Designing a minibinder for a SEC-C domain-containing protein

The target is a SEC-C domain-containing protein from an Anaerolineae bacterium.

Target sequence: MMKISPNAPCPCGRGLKYKKCCGALHRGQPAVTPEDLMRSRYSAYALKNVAYIMKTTHPLSPHYQANPAAWEAQLKIFCDTTRFEKLNVLSTQKGSTPDEGYVTYRATMFQGTRDISSTERSLFRRLQGRWLYVEGK

Starting binder sequence: SNTPKINQAAVRVAVLEMDPSFKNASPELRRLYKKFKKKIKKDPEAKELMEALRKARSYEEFNKVLEKYRDVLEKYRDELKEIAKVIEKEFHQ

Structure prediction before any mutation:
């Protein structure tokens, strides 16, 4: 995990200091909304906090890998080779129940000179009171 | 025998009914899951495994449970694989 000053701007781009934004979630405060979780996961990617990415992935997600060492290694490679420039949250949408929600966002990202920016509509579900990432489309 | 695929299947089956998407589960998935629940009701070690997986809240806790109950996982290998295939088909859209 990269070191970041608690007073630095949060990587998620919300305009708050890291310690008062995604940093609180990285220290163990539960996400209140799917958007808060999504922003905290983006910040985790940007800071190479691979443990947080794995911890916040829903067990029913197709992205939940059974082999933790291989999953961790793949996430480290992605974080090490990717520059995370900007996050724009475009919309949020409630799911069919209060324990389901969607966040649509655009992440501006590069691997070397290659632009790999993407827009994703991410599904989140609450399991035992915890918001977790399921998948994007 | 206790491959990553079986470990993943066990975790998915254990959390299935706690997930909000279960209310939309097909009759096929509900039937398979109900049949599995009836089988493990008669097997105290299998009940312990499922309950422990449901209490686990981290990847590390899941892995500790899966290692502790590896013989039970092998015993129910085919049932877990069958249910996990249907979960993937219905929940991965």
């Amino acid at each position: 995990m990269m070191k970041i000053s608690p007073n630095a701007p949060c990587p998620c781009g919300r305009g708050l200091k890291y310690k008062k934004c995604c940093g609180a979630l990285h220290r163990g405060q539960p996400a209140v909304t799917p958007e808060d979780l999504m922003r905290s996961r983006y910040s985790a990617y940007a800071l190479k906090n691979v443990a947080y990415i794995m911890k916040t992935t829903h067990p029913l997600s197709p992205h939940y890998q059974a082999n933790p060492a291989a999953w961790e290694a793949q996430l480290k490679i992605f974080c090490d080779t990717t520059r995370f420039e900007k996050l724009n949250v475009l919309s949020t949408q409630k799911g069919s129940t209060p324990d389901e929600g969607y966040v649509t966002y655009r992440a501006t990202m590069f691997q070397g000179t290659r632009d790999i920016s993407s827009t994703e509509r991410s599904l989140f579900r609450r399991l035992q009171g915890r918001w977790l990432y399921v998948e994007g489309k | 025998s206790n491959t990553p695929k079986i470990n993943q299947a066990a975790v998915r089956v254990a959390v299935l009914e706690m997930d909000p998407s279960f209310k939309n589960a097909s009759p096929e998935l509900r039937r398979l899951y109900k049949k599995f629940k009836k089988k493990i009701k008669k097997d105290p070690e299998a009940k312990e495994l499922m309950e422990a997986l449901r209490k686990a809240r981290s990847y590390e806790e899941f892995n500790k449970v899966l290692e502790k109950y590896r013989d039970v996982l092998e015993k129910y290998r085919d049932e877990l694989k069958e249910i996990a295939k249907v979960i993937e088909k219905e929940f991965h859209q």

Every structure and outcome here is a computer model's prediction, and none is a laboratory measurement.

Design 1. Up, down, or flat: binding after R54K? Prediction: flat. Arg54, in the binder's fourth helix, hydrogen-bonds to target Gln128 through its backbone, and lysine does the same. A bond made by the main chain can survive a change of side chain, which probably explains the tie. The starting binder remains the incumbent, the best design so far.

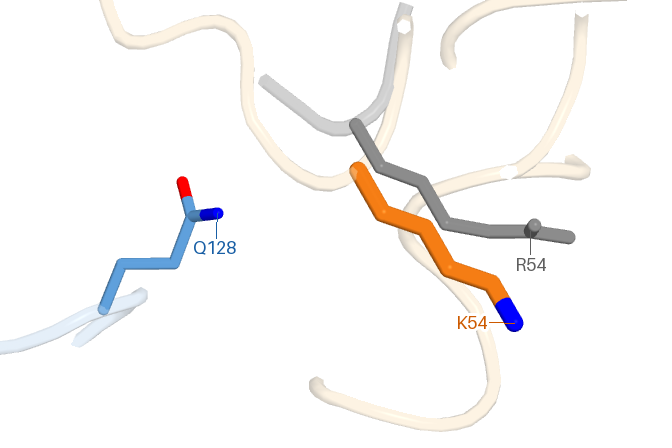
R54K beside target Gln128, with the old side chain in gray, the new one in orange and target residues in blue. Each close-up shows one of several predicted models, with close polar atoms joined by dashes; only those that persist from model to model count as bonds in the text.

Design 2. How does P4E change affinity for the target? Prediction: it probably leaves it unchanged. Pro4, in the binder's first helix, rests against Ala66 and Asn67 in a target loop. Glutamate gives up Ala66 but adds a hydrogen bond to Asn67, and the backbone of binder Arg57 gains one to target Arg130. The exchange seems to come out even, and the incumbent stays.

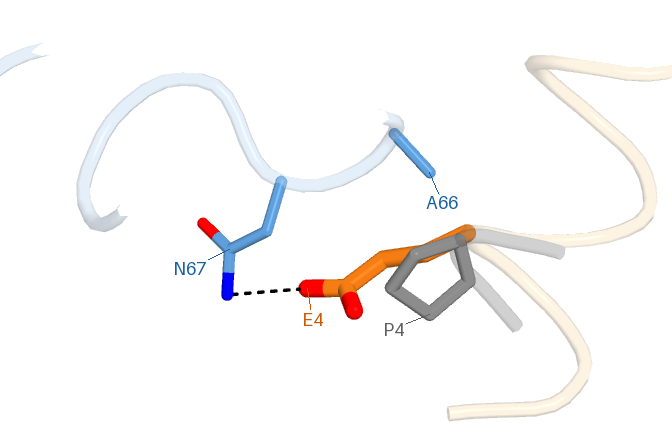
P4E with target Ala66 and Asn67.

Design 3. In short, what is the expected effect of D19S on binding? Prediction: it is expected to diminish binding greatly. Asp19, in the loop after the binder's first helix, forms a salt bridge with target Arg125, hydrogen-bonds to His58, and lies against His58 and Leu60. With serine, the model cannot place the binder reliably. Serine is shorter and uncharged, so it probably cannot stand in for a carboxylate that links separate parts of the target. The replacement is dropped.

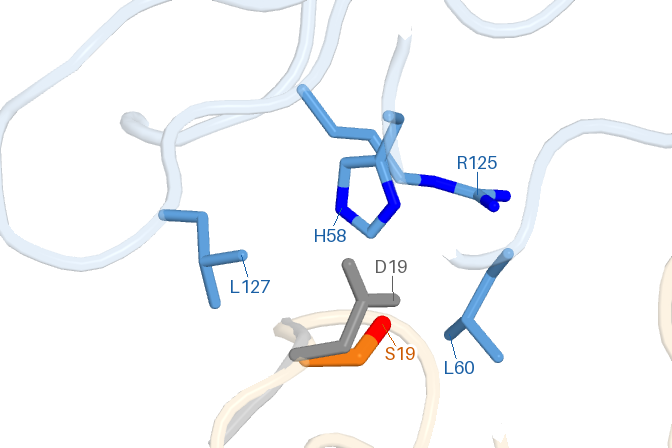
D19S with target His58, Leu60, Arg125 and Leu127.

Design 4. Would you expect P4D to loosen the binder's hold on the target? Prediction: no, it tightens it. Aspartate trades proline's contact with target Ala66 for a hydrogen bond to Asn67. Binder Val11 now reaches target Tyr64 and binder Arg57 bonds through its backbone to Arg130, while binder Gln8 leaves Ala66. Glutamate made the same bond to Asn67 without benefit, so that bond alone cannot explain the gain; perhaps the shorter side chain seats the helix better. The P4D design becomes the incumbent.

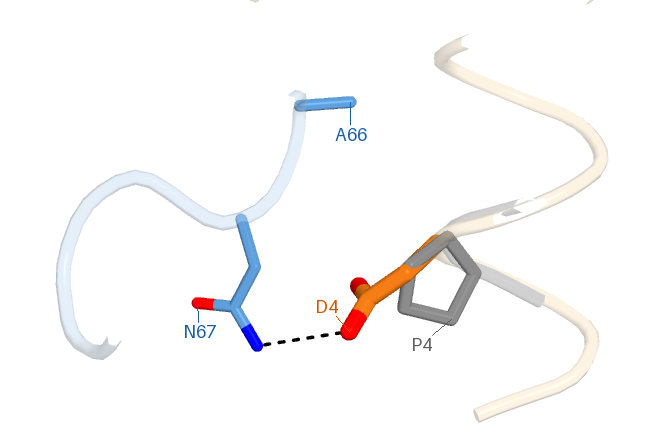
P4D with target Ala66 and Asn67.

Design 5. Would the F91Y variant be a stronger or a weaker candidate? Prediction: weaker, it seems. Phe91, in the binder's fifth helix, only grazes target Glu135. Tyrosine lies against target Leu60 instead, and binder Tyr59 gains a hydrogen bond to the backbone of target Asn67. These added contacts do not explain the decline, and they caution against assuming that more contact is always better. Phe91 stays.

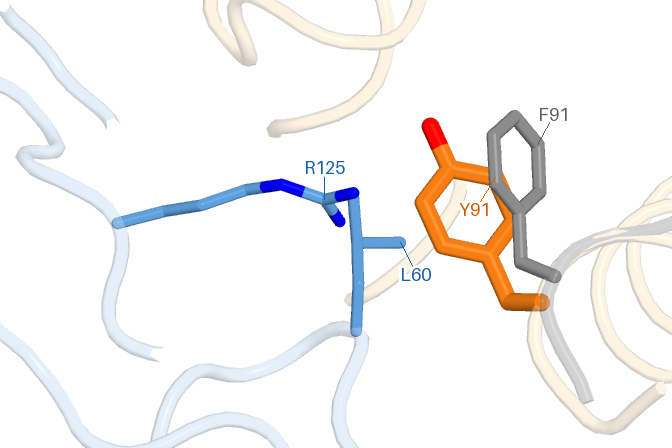
F91Y with target Leu60 and Arg125.

Design 6. We need a binder at least as good as the incumbent. Does Y59K clear that bar? Prediction: no, it falls far short. Tyr59, in the binder's fifth helix, nestles among target Met54, Tyr64, Pro68 and Trp71 and hydrogen-bonds to the backbone of Gln65 and Ala66. Lysine keeps Met54 and Pro68 and forms a salt bridge with Glu72, but loses the rest. Binder Phe62 also leaves target Pro59, and binder Arg57 loses its bond to Arg130. A charged group probably suits this hydrophobic patch poorly, even with a partner nearby. The incumbent stands.

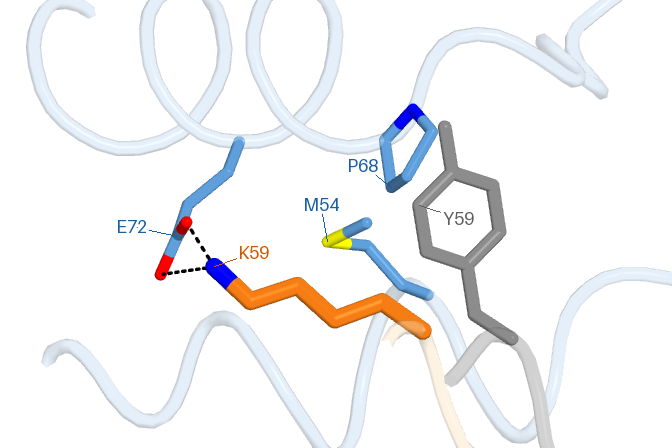
Y59K with target Met54, Pro68 and Glu72, the old binder overlaid on the new pose.

Design 7. Up, down, or flat: binding after Q8W? Prediction: down, by a wide margin. Gln8, in the binder's first helix, hydrogen-bonds to the backbone of target Tyr64. The tryptophan variant has no dependable bound structure, so its contacts cannot be read. A plausible inference is that the large, rigid ring does not fit between the helix and the target loop. It is not kept.

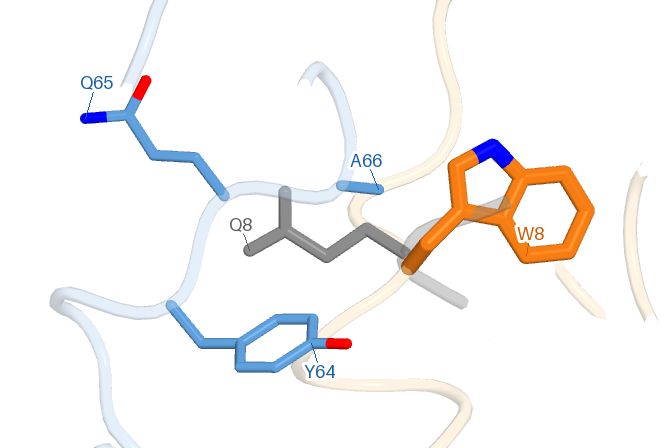
Q8W with target Tyr64, Gln65 and Ala66, the variant overlaid on the earlier design's pose.

Design 8. How does R12T change affinity? Prediction: it probably lowers it sharply. Arg12, in the binder's first helix, stretches along target Leu60 and hydrogen-bonds to the backbone of Pro59 and Ser61. With threonine, the binder's placement becomes uncertain. Arginine's long side chain and guanidinium tip are well suited to a loop's exposed carbonyls, which short, branched threonine probably cannot reach. Arg12 stays.

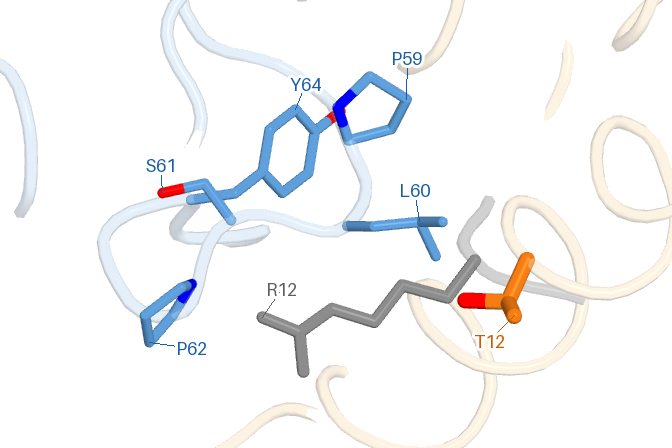
R12T with target Pro59, Leu60, Ser61, Pro62 and Tyr64.

Design 9. What effect on binding should we expect from Q8L? Prediction: it is expected to enhance binding greatly. Leucine gives up glutamine's hydrogen bond and settles against target Tyr64 and Ala66, while binder Arg12 takes up a bond to the Tyr64 backbone. Binder Asp4 gains contact with Ala66, and binder Ile87 with Leu60. Lost are the binder's Asp4 bond to Asn67, its Val11 contact with Tyr64 and its Arg57 bond to Arg130. Given the tryptophan result, this site seems to favor a hydrophobic side chain of moderate size. The new incumbent carries P4D and Q8L.

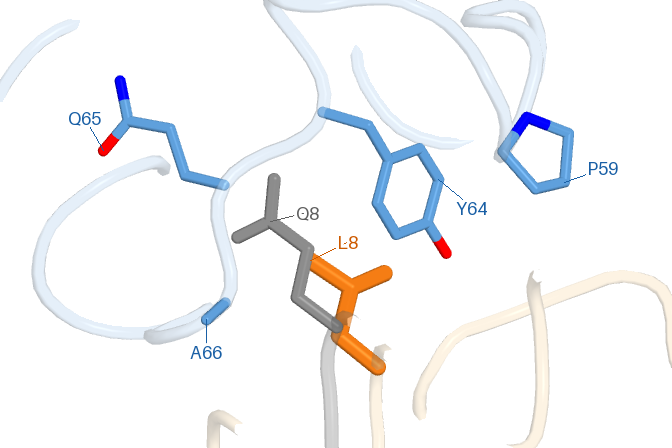
Q8L with target Pro59, Tyr64, Gln65 and Ala66.

Design 10. Would you expect H92F to loosen the binder's hold? Prediction: yes, it loosens. His92, in the binder's tail, touches target Ser61 and Pro62 and hydrogen-bonds to the backbone of Leu60. Phenylalanine lies against the same stretch of loop, but its ring has no nitrogen with which to make that bond. The polar contact appears to be worth more than extra hydrophobic surface, and His92 stays.

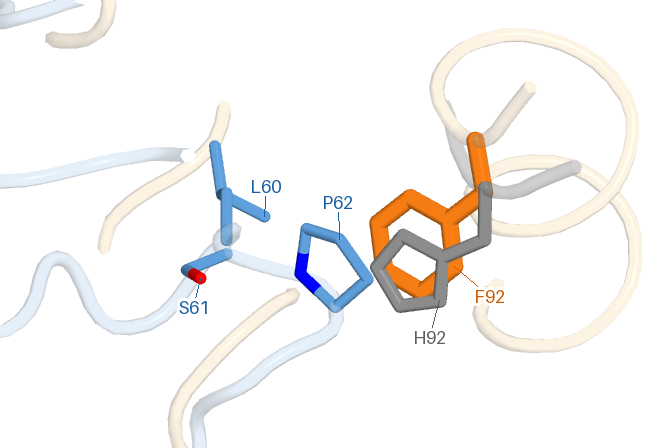
H92F with target Leu60, Ser61 and Pro62.

Design 11. Would the R57M variant be a stronger or a weaker candidate? Prediction: weaker, it seems. Arg57, in the loop before the binder's fifth helix, lies against target Arg130, bringing positive charges close together. Methionine keeps the contact and removes the apparent repulsion, so the contacts do not account for the loss. Arginines can stack despite their charge, though that is only a possibility here. The incumbent is unchanged.

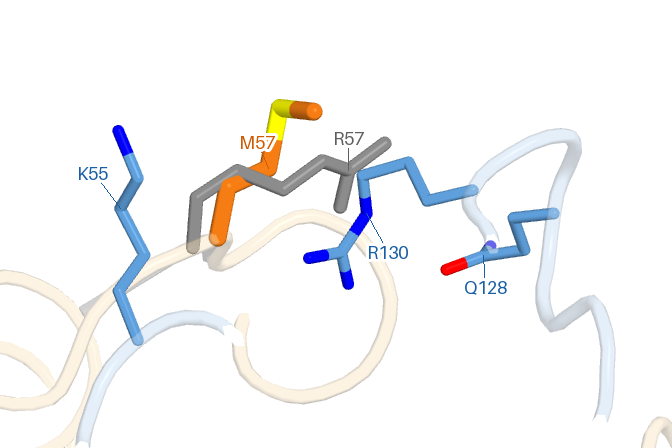
R57M with target Lys55, Gln128 and Arg130.

Design 12. Is the Q93E variant at least as good as the incumbent? Prediction: yes, it roughly matches it. Gln93, the binder's last residue, only brushes target Lys137. Glutamate could in principle pair with that lysine, but it makes no lasting contact with the target. The end of the chain is probably too mobile for the charge to matter. A tie does not displace the incumbent.

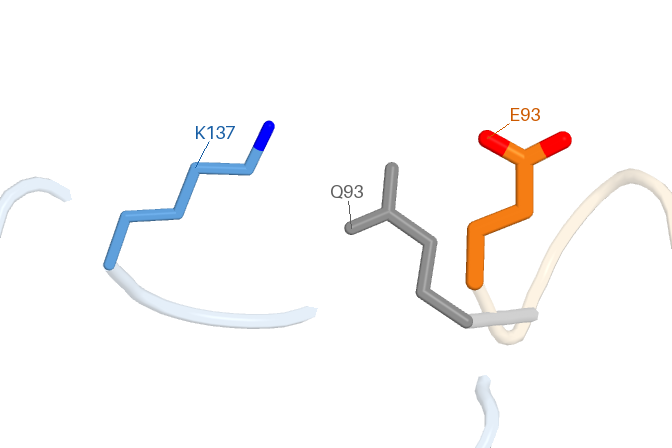
Q93E with target Lys137.

Design 13. Up, down, or flat: binding after Y59F? Prediction: flat. Removing the hydroxyl from binder Tyr59 removes its hydrogen bond to the backbone of target Gln65, while the ring stays among Met54, Tyr64, Pro68 and Trp71. That bond therefore seems dispensable, and the trouble with lysine is unlikely to have come from lost hydrogen bonding alone. The incumbent keeps its tyrosine.

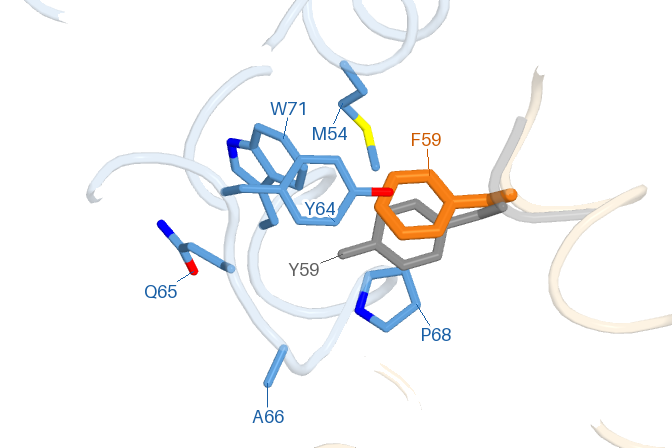
Y59F with target Met54, Tyr64, Gln65, Ala66, Pro68 and Trp71.

Design 14. How does R54Q change affinity? Prediction: it probably leaves it unchanged. Glutamine removes the positive charge at binder position 54, yet the backbone hydrogen bond to target Gln128 persists. With arginine, lysine and glutamine all faring alike, the main chain appears to do the work here. The replacement is not carried forward.

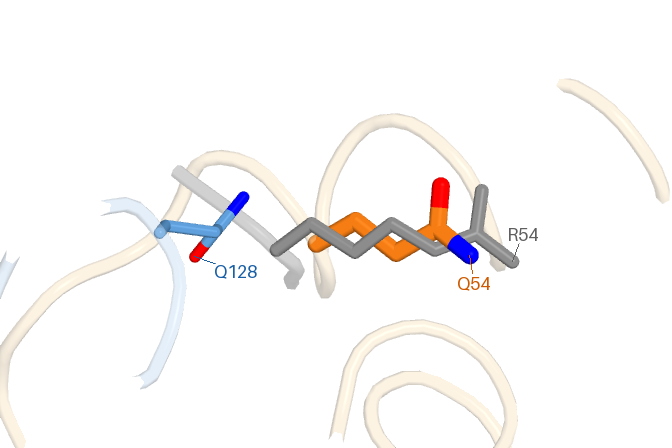
R54Q with target Gln128.

Design 15. What is the expected effect of V11N on binding? Prediction: it is expected to diminish binding severely. Val11, in the binder's first helix, sits against the ring of target Pro59. With asparagine, the model finds no convincing arrangement of the complex. The sizes are similar, so the likely problem is a polar amide pressed against a nonpolar surface, perhaps compounded by asparagine's poor fit in helices. Val11 stays.

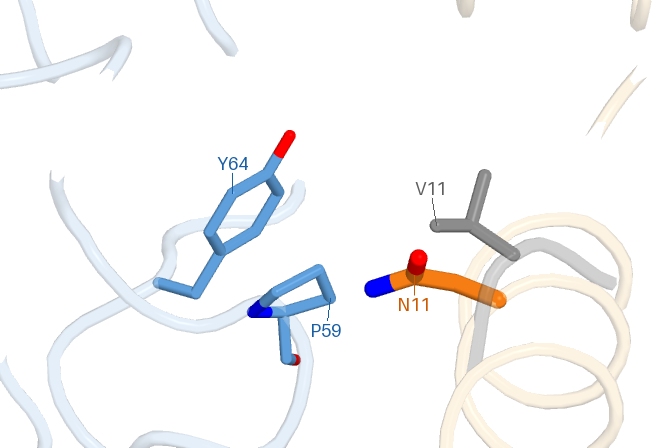
V11N with target Pro59 and Tyr64, the variant overlaid on the earlier design's pose.

Design 16. Would you expect D19I to loosen the binder's hold? Prediction: yes, it loosens a great deal. Isoleucine keeps the contact with target Leu60 but loses His58 and Arg125, including the hydrogen bond and salt bridge. The binder also loses its Arg12 bond to the Tyr64 backbone, its Val15 contact with Leu60 and its Pro20 contact with Arg125. Since both polar serine and hydrophobic isoleucine fare badly, the carboxylate itself is probably what matters. The incumbent retains Asp19.

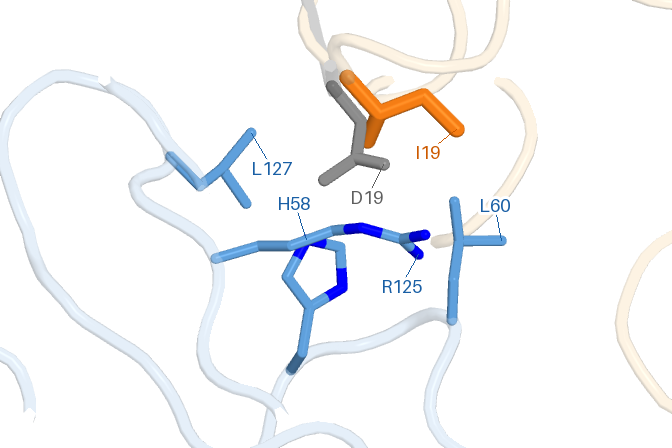
D19I with target His58, Leu60, Arg125 and Leu127.

Design 17. Would the Y59P variant be a stronger or a weaker candidate? Prediction: stronger, it seems. Proline keeps only target Met54, giving up Tyr64, Pro68, Trp71 and the bond to Gln65. Binder Phe62, however, now lies against target Pro59 and Tyr64, while binder Arg12 loses its bond to the Tyr64 backbone. Proline often suits the start of a helix, and it may let Phe62 move closer. Taken with lysine and phenylalanine, this suggests that the position needs an uncharged, hydrophobic residue, though not necessarily an aromatic one. Y59P joins P4D and Q8L in the incumbent.

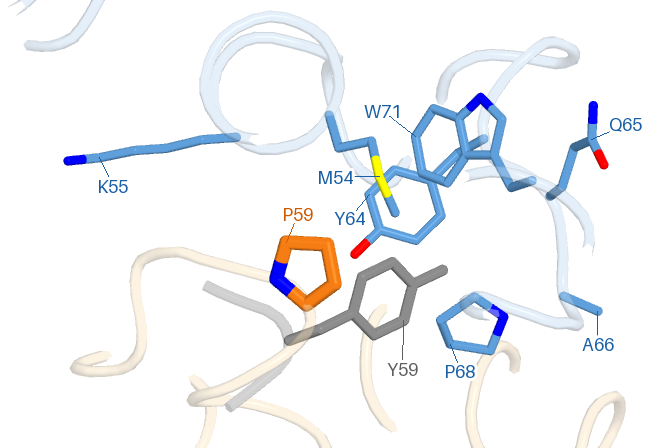
Y59P with target Met54, Lys55, Tyr64, Gln65, Ala66, Pro68 and Trp71.

Design 18. Does the L16N variant clear the bar set by the incumbent? Prediction: no, it falls far short. Leu16, in the binder's first helix, makes only glancing contact with target Leu60, as does asparagine. The changes lie elsewhere: binder Val11, Val15 and Asp19 lose their packing against target Pro59, Leu127 and His58, respectively. Binder Ser21 gains a hydrogen bond to Arg125, and binder Phe22 meets His58 and Leu60. Leucine may support the binder's own fold, keeping its neighbors in position. The replacement is dropped.

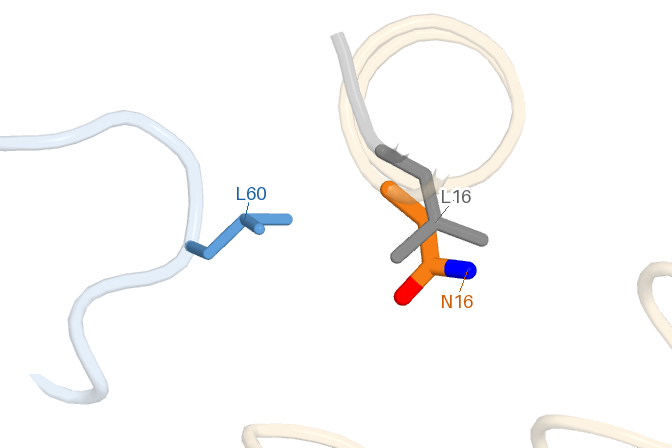
L16N with target Leu60.

The best design overall is design 17, carrying P4D, Q8L and Y59P. It is predicted to bind far better than the starting binder, and its interface is modelled with confidence.

Final binder sequence: SNTDKINLAAVRVAVLEMDPSFKNASPELRRLYKKFKKKIKKDPEAKELMEALRKARSPEEFNKVLEKYRDVLEKYRDELKEIAKVIEKEFHQ

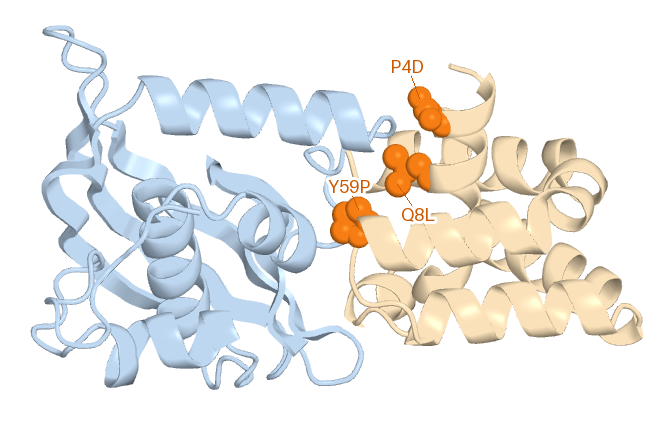
The whole final complex, with the target in pale blue, the binder in pale orange and the side chains that differ from the start as orange spheres.

What does this target want from a binder? The predictions favor a helix laid along the target loop from His58 to Asn67. On the binder, that means aspartate at position 4 beside target Asn67, a medium-sized hydrophobic residue such as leucine at 8 against Tyr64 and Ala66, a small nonpolar one at 11 against Pro59, and arginine at 12 to reach the loop's backbone. Just beyond the helix, they favor Asp19 linking target His58 and Arg125.

Elsewhere on the binder, proline does best of the residues tried at 59, beside target Met54, with Phe62 covering target Pro59 and Tyr64. His92 is preferred for its apparent ability to bond to the target's backbone. Leu16, Arg57 and Phe91 are worth keeping, although their direct contacts do not show why, while positions 54 and 93 tolerate the replacements tried.

The predictions argue against a bulky ring at binder position 8, a polar amide at 11 or 16, a short side chain at 12, loss of the carboxylate at 19, and a positive charge at 59.